The target was a gamma-glutamylcyclotransferase from Motiliproteus. Its binding site was rich in arginine, spanning Arg25, Ala28 to Arg32, Arg53, Asp54 and Lys58, a helical stretch from Asp79 to Ile87, and a patch including Trp126, Val163, Ser164 and Gln167. All structures and binding outcomes described here were computed, and none rested on a measured affinity.

Target sequence: MNSSMRHPARQVLYLAYGSNLHPQRLGARLSRCTLVARVEIADRRLDFSKRGRDGSGKCTLTELPGHTSFGALFQIPADQIPLLDRIEGGYQRLSIGLDLDGKRQEGFTYLAEPALIETTLLPFDWYLALVTLGARYLGLPPQYQQQLAIQQSRQDLRPEAEVSYQQIAPLDHPDHRRCQHELLEAKLIDWRI

Starting nanobody sequence: QVQLQESGGGLVQPGGSLRLSCAASGSIFNIIMMGWYRQAPGKQREQVATITDSGATDYADSVKGRFTISRDNAKNTVYLQMNSLKPEDTAVYYCNAKRLLDSGIVLSSWGQGTQVTVSS

Predicted complex (target, then binder):
């Protein structure tokens, strides 16, 4: 069997739950990604307690029985994992088990390194907007989107913040319903730290 | 800021070859990926080839086997070797560099572009 004909470039499944929810956002950070599914994440709360290099709160998932979070599942080339690891500094990469449309699949995600969890942080408002627009793009539950809408945030007053605010408008589309109908449904079913 | 200077474009016959260069200068220490994109008249800009700081490459299907991207880290320069050129390769070719900021934003910088014309 010809190895070049056995597989196209090796693909892996990446679970995003923060600013990478929107495929245009993730696509700007990687050379290639394909949005596959919405993901239900049981017994975890989304919060903004991961300390970023800019001093702001970034997303992580905190274990909290009875709470449900949501994410996006992307297919990406495996050789882009080192690039994503660079982008996700201060996070721990871990393997996960997924139920994707009734079939067990393997993937990975990122959780904040424990040493970088700081519960008093606030996200910058542009970062929260990226998460919120991703949740809207995916059609995540209205109650979940409402929780994002009331999340406290702060203005980014750094001299170079304009570049960050410029990331918002390209993602602010009025109609995502067509894309949402094509998404598969998945559940995160185990964590493998 | 990152400044990108492309060179190497021109007019070439079908089946010919060109080598594009892109030199990066300025704030280059956090560049995580560089690449080449192209835009033909009336079309959207499309990815041609990219190379990461770890050396991983990615190519558009239309150029696989004909184009090769490479990087000279000492010169902060990327190259696109274009062989077996076809009329459909005619486009303005743009260099792109992606830089990771402390905010987590991946910021693209673009060159001014260099014209490649393939015609008999």
């Amino acid at each position: 069997m010809n190895s070049s004909m056995r597989h196209p470039a090796r693909q892996v499944l990446y679970l995003a739950y923060g600013s990478n929810l929107h495929p245009q956002r993730l696509g700007a950070r990687l050379s290639r990604c394909t949005l596959v599914a919405r993901v239900e994440i049981a017994d975890r709360r989304l919060d903004f307690s991961k300390r970023g290099r800019d001093g702001s709160g970034k997303c992580t998932l905190t274990e909290l029985p009875g709470h449900t979070s949501f994410g996006a599942l992307f297919q990406i080339p495996a050789d882009q994992i080192p690039l994503l690891d660079r982008i996700e500094g201060g996070y721990q990469r871990l393997s996960i088990g997924l139920d994707l449309d009734g079939k067990r699949q393997e993937g990975f995600t990122y959780l904040a390194e424990p040493a970088l969890i700081e519960t008093t942080l606030l996200p910058f408002d542009w970062y929260l907007a990226l998460v919120t627009l991703g949740a809207r793009y995916l059609g995540l539950p209205p109650q979940y989107q409402q929780q994002l809408a009331i999340q406290q945030s702060r203005q980014d007053l750094r001299p170079e913040a304009e570049v960050s605010y410029q990331q918002i408008a390209p993602l602010d589309h009025p109609d995502h319903r067509r894309c949402q109908h094509e998404l598969l449904e998945a559940k995160l079913i185990d964590w493998r730290i | 800021q990152v400044q990108l200077q492309e060179s190497g474009g021109g007019l070439v016959q079908p089946g010919g070859s060109l080598r594009l260069s892109c030199a990066a200068s300025g704030s280059i220490f956090n560049i995580i990926m560089m690449g080449w994109y192209r835009q033909a008249p009336g079309k959207q800009r499309e990815q041609v080839a990219t190379i990461t700081d770890s050396g991983a490459t990615d190519y558009a299907d239309s150029v696989k086997g004909r184009f090769t991207i490479s990087r000279d880290n000492a010169k902060n320069t990327v190259y696109l070797q274009m062989n077996s050129l076809k009329p459909e390769d005619t486009a303005v070719y743009y260099c792109n560099a992606k830089r990771l900021l402390d905010s987590g934003i991946v910021l693209s910088s673009w060159g001014q572009g260099t014209q490649v014309t393939v015609s008999s």

Residues were numbered sequentially along each chain, without an antibody scheme. The nanobody's CDR1 lay against the target's Leu30, Ser31, Leu83, Arg86 and Ile87, its CDR2 formed salt bridges with Arg32 and Arg86, and its CDR3 reached from Arg29 and Arg53 to Gln167. Each mutant was built on the running best, initially this design, and compared with it. All substitutions were in the binder.

With Thr57 to Ala and Asp102 to Arg, predicted binding weakened. Position 57 in CDR2 only grazed the target's Asp79 either way, but Asp102 in CDR3 had formed a salt bridge with the target's Arg53. Arginine scarcely reached that residue, plausibly because like charges repel.

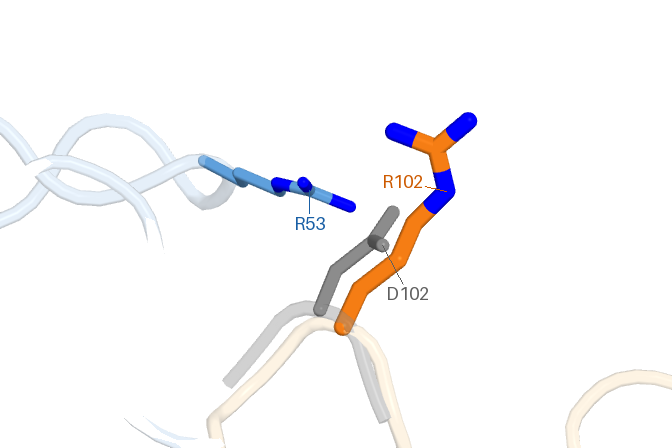
Asp102 to Arg beside Arg53, with the old side chain gray, the new one orange and target residues blue. In every panel, a dashed line is a polar contact in that particular model; the text goes by what most predictions agree on, which may be fewer bonds.

When the binder carried Ile32 to Arg and Gly104 to Phe, its predicted affinity fell sharply. Ile32 in CDR1 had rested on the target's Leu83, Arg86 and Ile87, while the backbone of Gly104 in CDR3 hydrogen-bonded to Arg29. The mutant could not be placed reliably, so neither a misplaced charge nor a crowded ring could be confirmed as the cause.

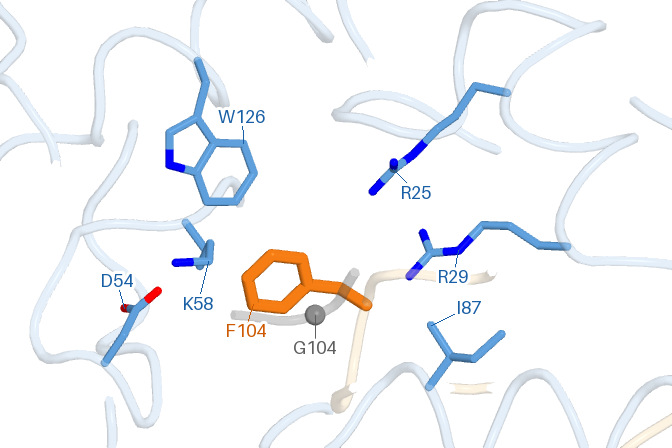
Gly104 to Phe among the target's Arg25, Arg29, Lys58 and Trp126.

With Thr52 to Ile, Asp53 to Glu, Asp58 to Glu and Ile105 to Arg, the modelled hold on the target was essentially unchanged. In CDR2, Ile52 still met the target's Leu83, and the glutamates preserved the salt bridges to Arg86 and Arg32. Arg105 in CDR3 gained hydrogen bonds to Ser164 and the Glu160 backbone but approached the positive Arg158, so gains and costs may have cancelled.

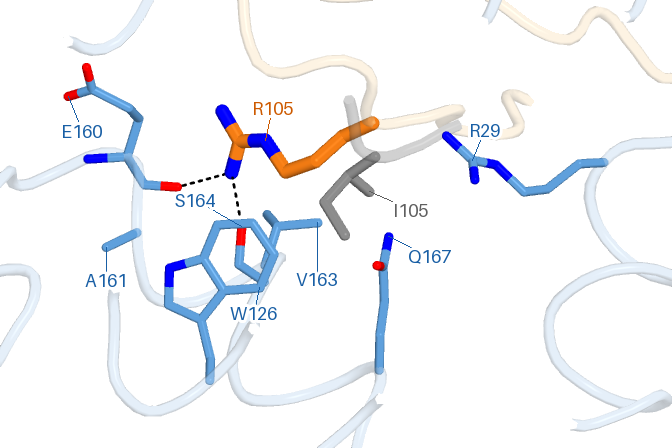
Ile105 to Arg near the target's Trp126, Glu160 and Ser164.

Tyr59 to Phe with Ile105 to Thr amounted to a large predicted improvement, and this mutant became the running best. Position 59 in CDR2 bonded to the target's Arg32 through its backbone, with or without the hydroxyl. Ile105 had simply packed against Trp126, Ser164 and Gln167, whereas threonine hydrogen-bonded to the latter two. Pairing these polar groups seemed the likelier source of the gain.

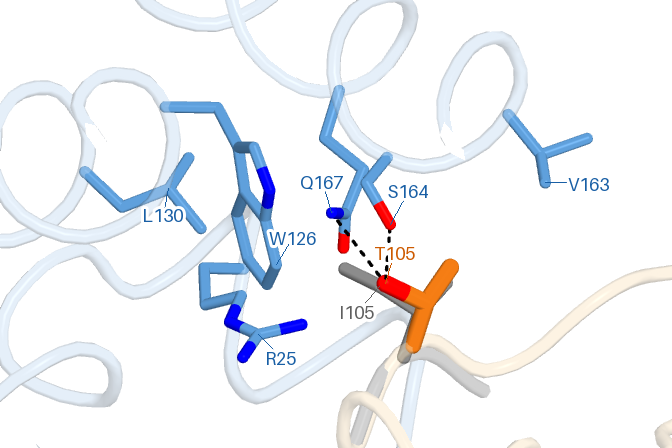
Ile105 to Thr beside the target's Trp126, Ser164 and Gln167.

The complex bearing Phe29 to Ser, Asp53 to Glu, Phe59 to Tyr and Leu107 to Ile was predicted to be tighter, and it replaced the running best. Position 29 in CDR1, previously without a stable partner, made a backbone hydrogen bond to the target's Arg86. The longer Glu53 lay along that arginine while keeping the salt bridge. Restored Tyr59 still bonded to Arg32, and Ile107 in CDR3 still met Val163. Closer engagement of Arg86 may have explained the gain.

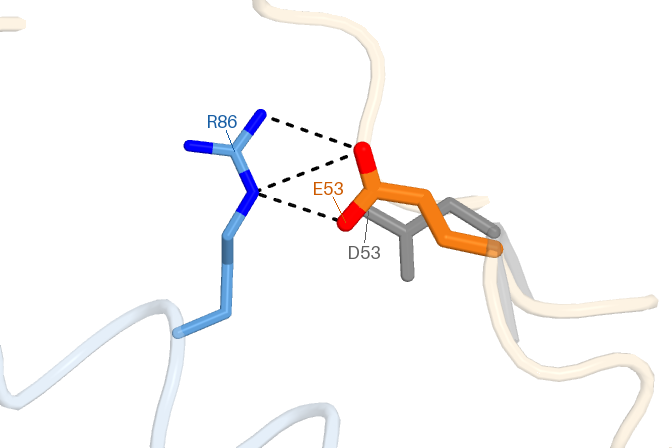
Asp53 to Glu beside the target's Arg86.

With Thr50 to His and Leu100 to Phe, computed binding weakened. His50 gave up a marginal contact with the target's Ser31. Leu100 in CDR3 had covered both Arg86 and Ile87, but phenylalanine met only Ile87, and the binder's Ile32 also left Arg86. The rigid ring may have fitted less well than leucine.

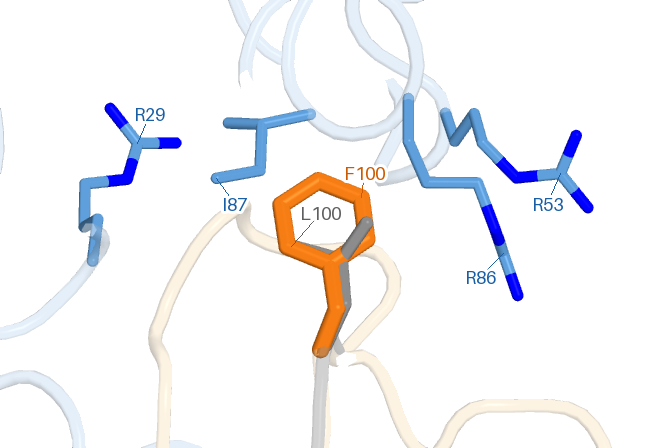
Leu100 to Phe near the target's Arg86 and Ile87.

When the binder carried Asn30 to Asp, Ile32 to Arg, Tyr59 to Leu and Leu100 to Met, its expected affinity fell. Leu59 retained the backbone bond, and Asp30 lost only a glancing contact with the target's Arg86. The new arginine, however, left Ile87 and brought positive charge close to Arg86, from which Met100 withdrew. Disruption around this arginine was a plausible cause.

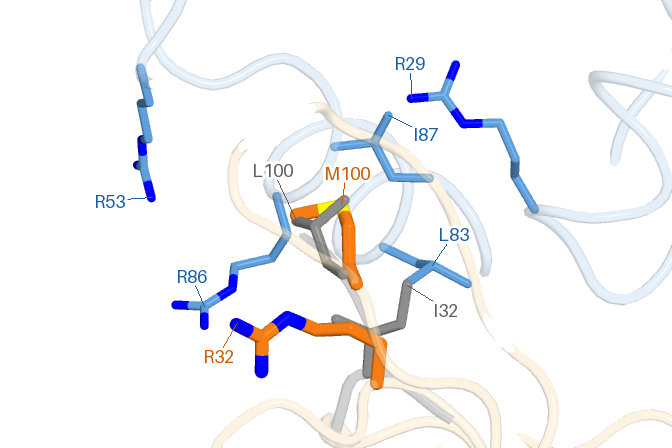
Ile32 to Arg and Leu100 to Met around the target's Leu83, Arg86 and Ile87.

With Met33 to Leu, Thr52 to Asp, Gly104 to Asp and Thr105 to Leu, the predicted hold loosened greatly. Leu33 in CDR1 lost methionine's packing on the target's Leu30 and Ser31, Asp52 remained peripheral, and Leu105 could not hydrogen-bond to Ser164 or Gln167. Asp104 gained a salt bridge to Arg53, but the binder's Asp102 lost its own, so the new charge apparently only displaced an existing pairing.

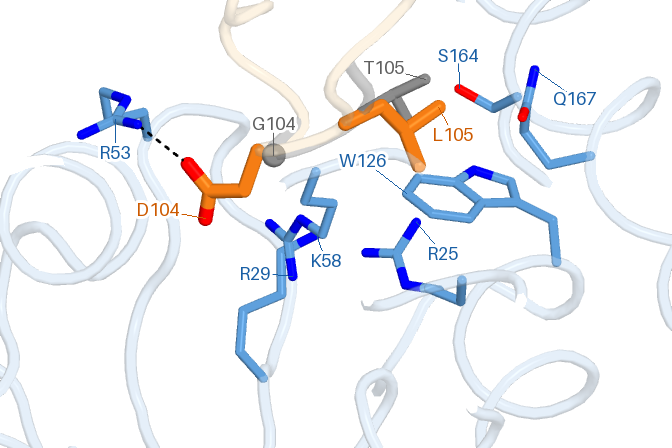
Thr105 to Leu and Gly104 to Asp near the target's Arg29, Arg53, Ser164 and Gln167.

Ser29 to Gln, Thr57 to Lys, Leu100 to Lys and Ser103 to Gly together amounted to a large predicted setback. Gln29 lost the backbone bond to the target's Arg86, and Lys57 made little contact. Lys100 still packed but placed its charge near Arg53 and Arg86, which was probably unfavorable. Gly103 in CDR3 kept the backbone bond to Lys58 while forfeiting serine's packing on Trp126 and hydrogen bond to Ser164.

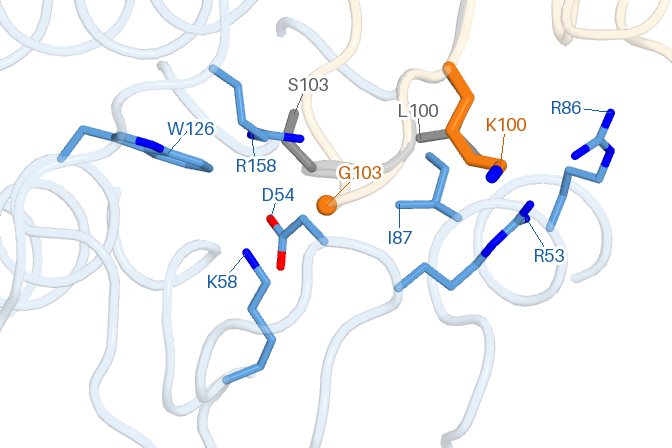
Ser103 to Gly and Leu100 to Lys near the target's Arg53, Lys58, Arg86 and Trp126.

The complex bearing Ser54 to Leu and Thr105 to Phe was predicted to be looser. Position 54 in CDR2 met the target's Pro82 in both forms. Phe105 spread over Trp126, Leu130, Ser164 and Gln167 but sacrificed threonine's hydrogen bonds, suggesting that broader nonpolar contact was a poor exchange for polar pairing here.

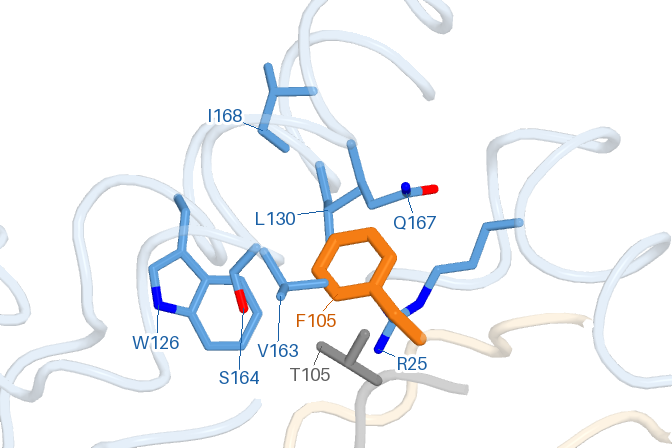
Thr105 to Phe among the target's Trp126, Leu130, Ser164 and Gln167.

With Thr50 to Val and Asp102 to Asn, predicted binding improved, and both were carried into a new running best. Val50, like threonine, only brushed the target's Ser31, but the binder's Asp58 and framework Gln47 gained hydrogen bonds to that residue. Asn102 stayed against Arg53 without a salt bridge, and the binder's Ser29 lost its bond to Arg86. The charge at 102 was thus apparently dispensable, and the gain may have arisen around Ser31.

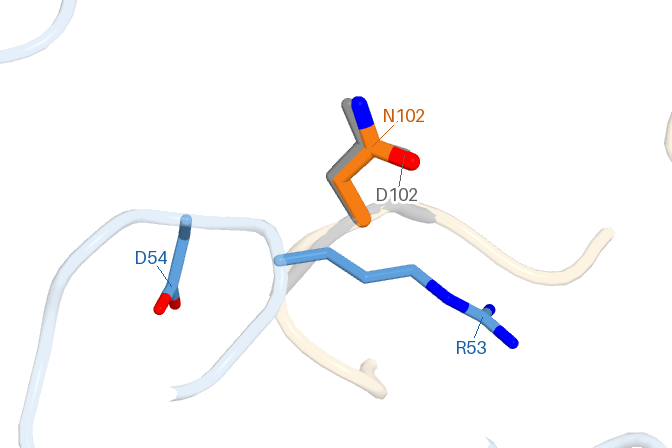
Asp102 to Asn beside the target's Arg53 and Asp54.

When the binder carried Ser54 to Arg, Asp58 to Trp, Tyr59 to His and Lys98 to Arg, its computed affinity fell steeply. Trp58 lay on the target's Arg32 but lacked aspartate's salt bridge to it and hydrogen bond to Ser31, while Arg54 and His59 found no stable partner. Arg98 in CDR3 kept lysine's bond to the Ala28 backbone and added another to that of Leu30, which seemingly could not offset the losses in CDR2.

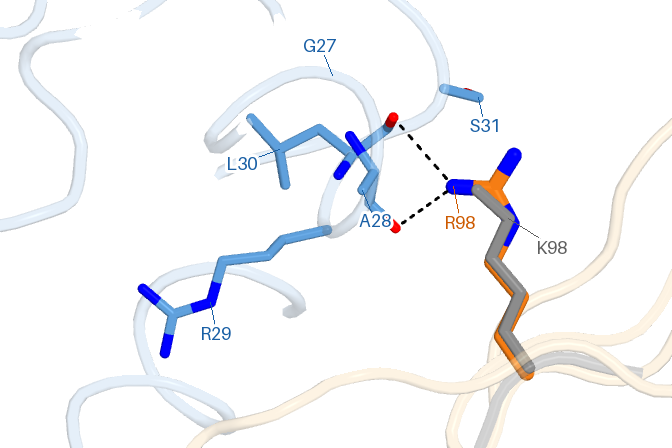
Lys98 to Arg near the target's Ala28, Arg29 and Leu30.

With Asn30 to Phe and Ala56 to Leu, the modelled hold loosened. Phe30 lost a faint contact with the target's Arg86, while Leu56 in CDR2 extended alanine's packing on Asp79 to Pro82. These contacts did not readily explain the decline.

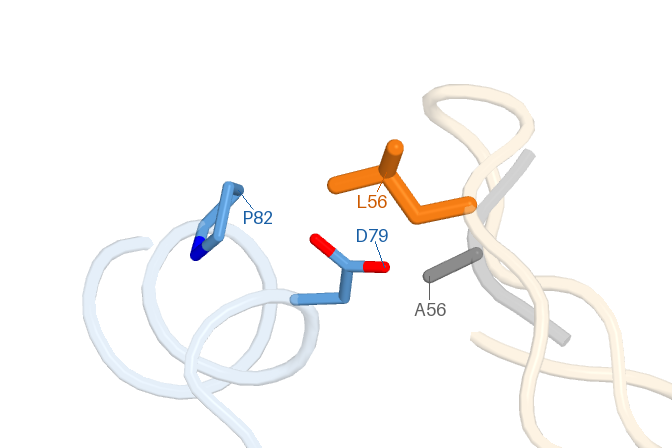
Ala56 to Leu beside the target's Asp79 and Pro82.

Glu53 to Ala with Leu100 to Ala amounted to a predicted setback. The first removed the salt bridge to the target's Arg86, and the second removed packing on Arg86 and Ile87. This helix appeared to need side chains long enough to reach it, although the two losses could not be separated.

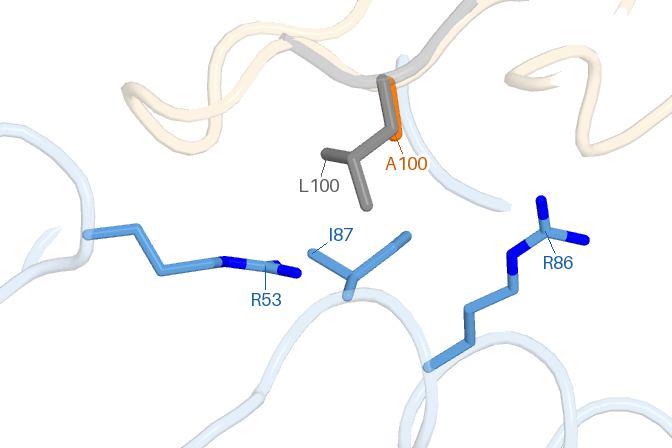
Leu100 to Ala near the target's Arg86 and Ile87.

The complex bearing Ser54 to Arg and Asp58 to Glu was expected to be looser. Arg54 settled on the target's Pro82, and Glu58 kept the salt bridge to Arg32. However, the hydrogen bond to Ser31 vanished, as did the backbone bond from the binder's Tyr59. Aspartate's shorter reach may have suited this network, although glutamate had been tolerated in an earlier combination.

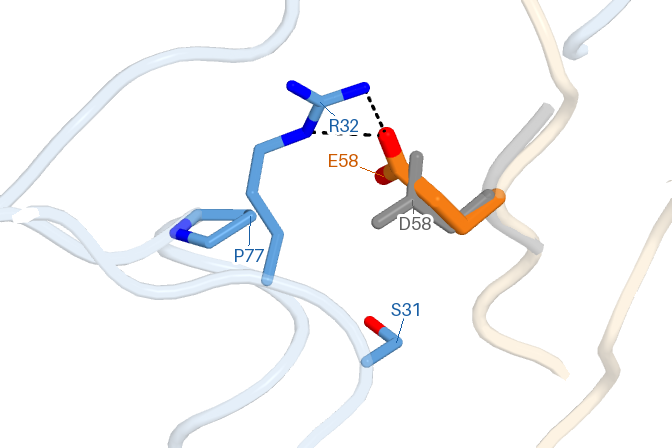
Asp58 to Glu beside the target's Ser31 and Arg32.

With Ile32 to Val and Leu100 to Phe, predicted binding weakened. The shorter valine no longer reached the target's Ile87. Phe100 this time covered Leu83, Arg86 and Ile87, but the binder's Glu53 stopped packing on Arg86, suggesting that the larger ring did not make up for the smaller neighbor.

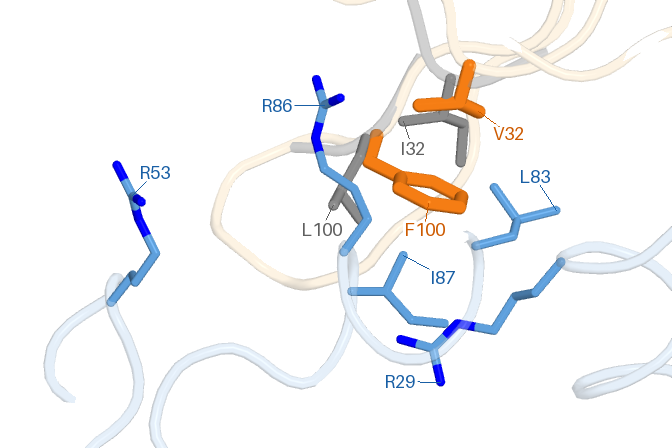
Leu100 to Phe and Ile32 to Val around the target's Leu83, Arg86 and Ile87.

When the binder carried Asn30 to Tyr and Met33 to Tyr, its predicted affinity fell. Tyr30 found no lasting partner. Tyr33 kept methionine's contact with the target's Leu83 but lost Leu30 and Ser31, and the binder's Lys98 released the Ala28 backbone. As with leucine earlier, the replacement seemed to lack methionine's flexible reach.

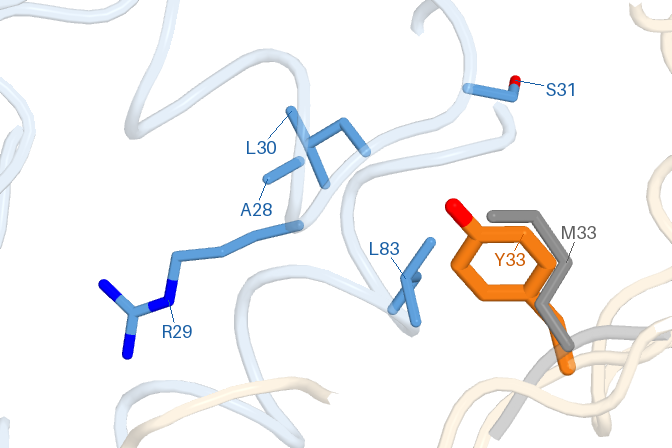
Met33 to Tyr near the target's Leu30, Ser31 and Leu83.

With Asn30 to Asp and Thr52 to Leu, the computed hold was about the same, and neither was retained. Position 30 still only skimmed the target's Arg86. Leu52 packed on Gln80 and Leu83, which threonine had hardly touched, but the binder's Met33 lost Leu83, so one contact may simply have replaced another.

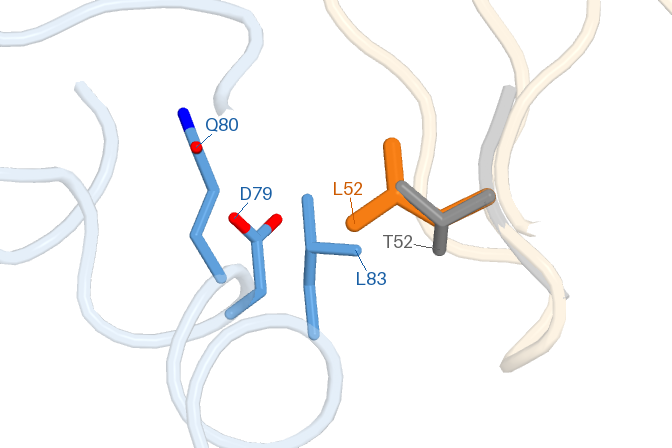
Thr52 to Leu beside the target's Gln80 and Leu83.

The best design overall therefore carried Phe29 to Ser, Thr50 to Val, Asp53 to Glu, Asp102 to Asn, Ile105 to Thr and Leu107 to Ile. Its interface was modelled with confidence, and it was predicted to bind far better than the starting nanobody.

Final nanobody sequence: QVQLQESGGGLVQPGGSLRLSCAASGSISNIIMMGWYRQAPGKQREQVAVITESGATDYADSVKGRFTISRDNAKNTVYLQMNSLKPEDTAVYYCNAKRLLNSGTVISSWGQGTQVTVSS

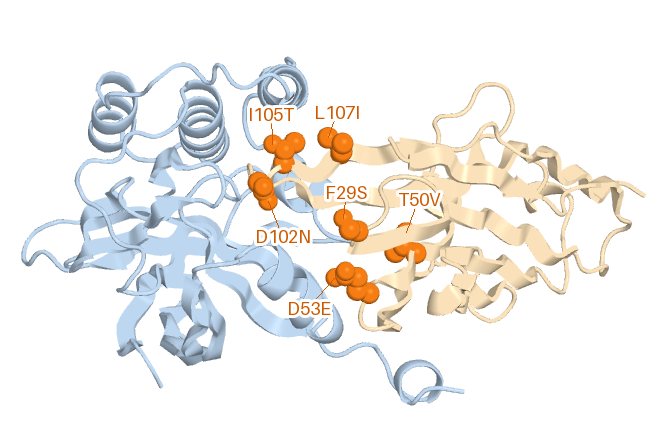
The final complex, with the target pale blue, the binder pale orange and side chains differing from the start as orange spheres.

Because every mutant combined substitutions, the preferences of individual positions remained inferences. The predictions favored aliphatic side chains at binder positions 32 and 100, namely isoleucine and leucine, against the target helix bearing Leu83, Arg86 and Ile87, with flexible Met33 reaching Leu30 and Ser31. They favored acidic partners for two target arginines, Glu53 for Arg86 and Asp58 for Arg32, whereas neutral Asn102 sufficed beside Arg53. In CDR3 they favored glycine at 104 and small hydroxyl side chains at 103 and 105, where the target's Ser164 and Gln167 offered hydrogen bonds. They argued against positive charge at binder positions 32, 100 and 102, aromatic rings at 33, 58, 100 and 104, and large nonpolar replacements for Thr105.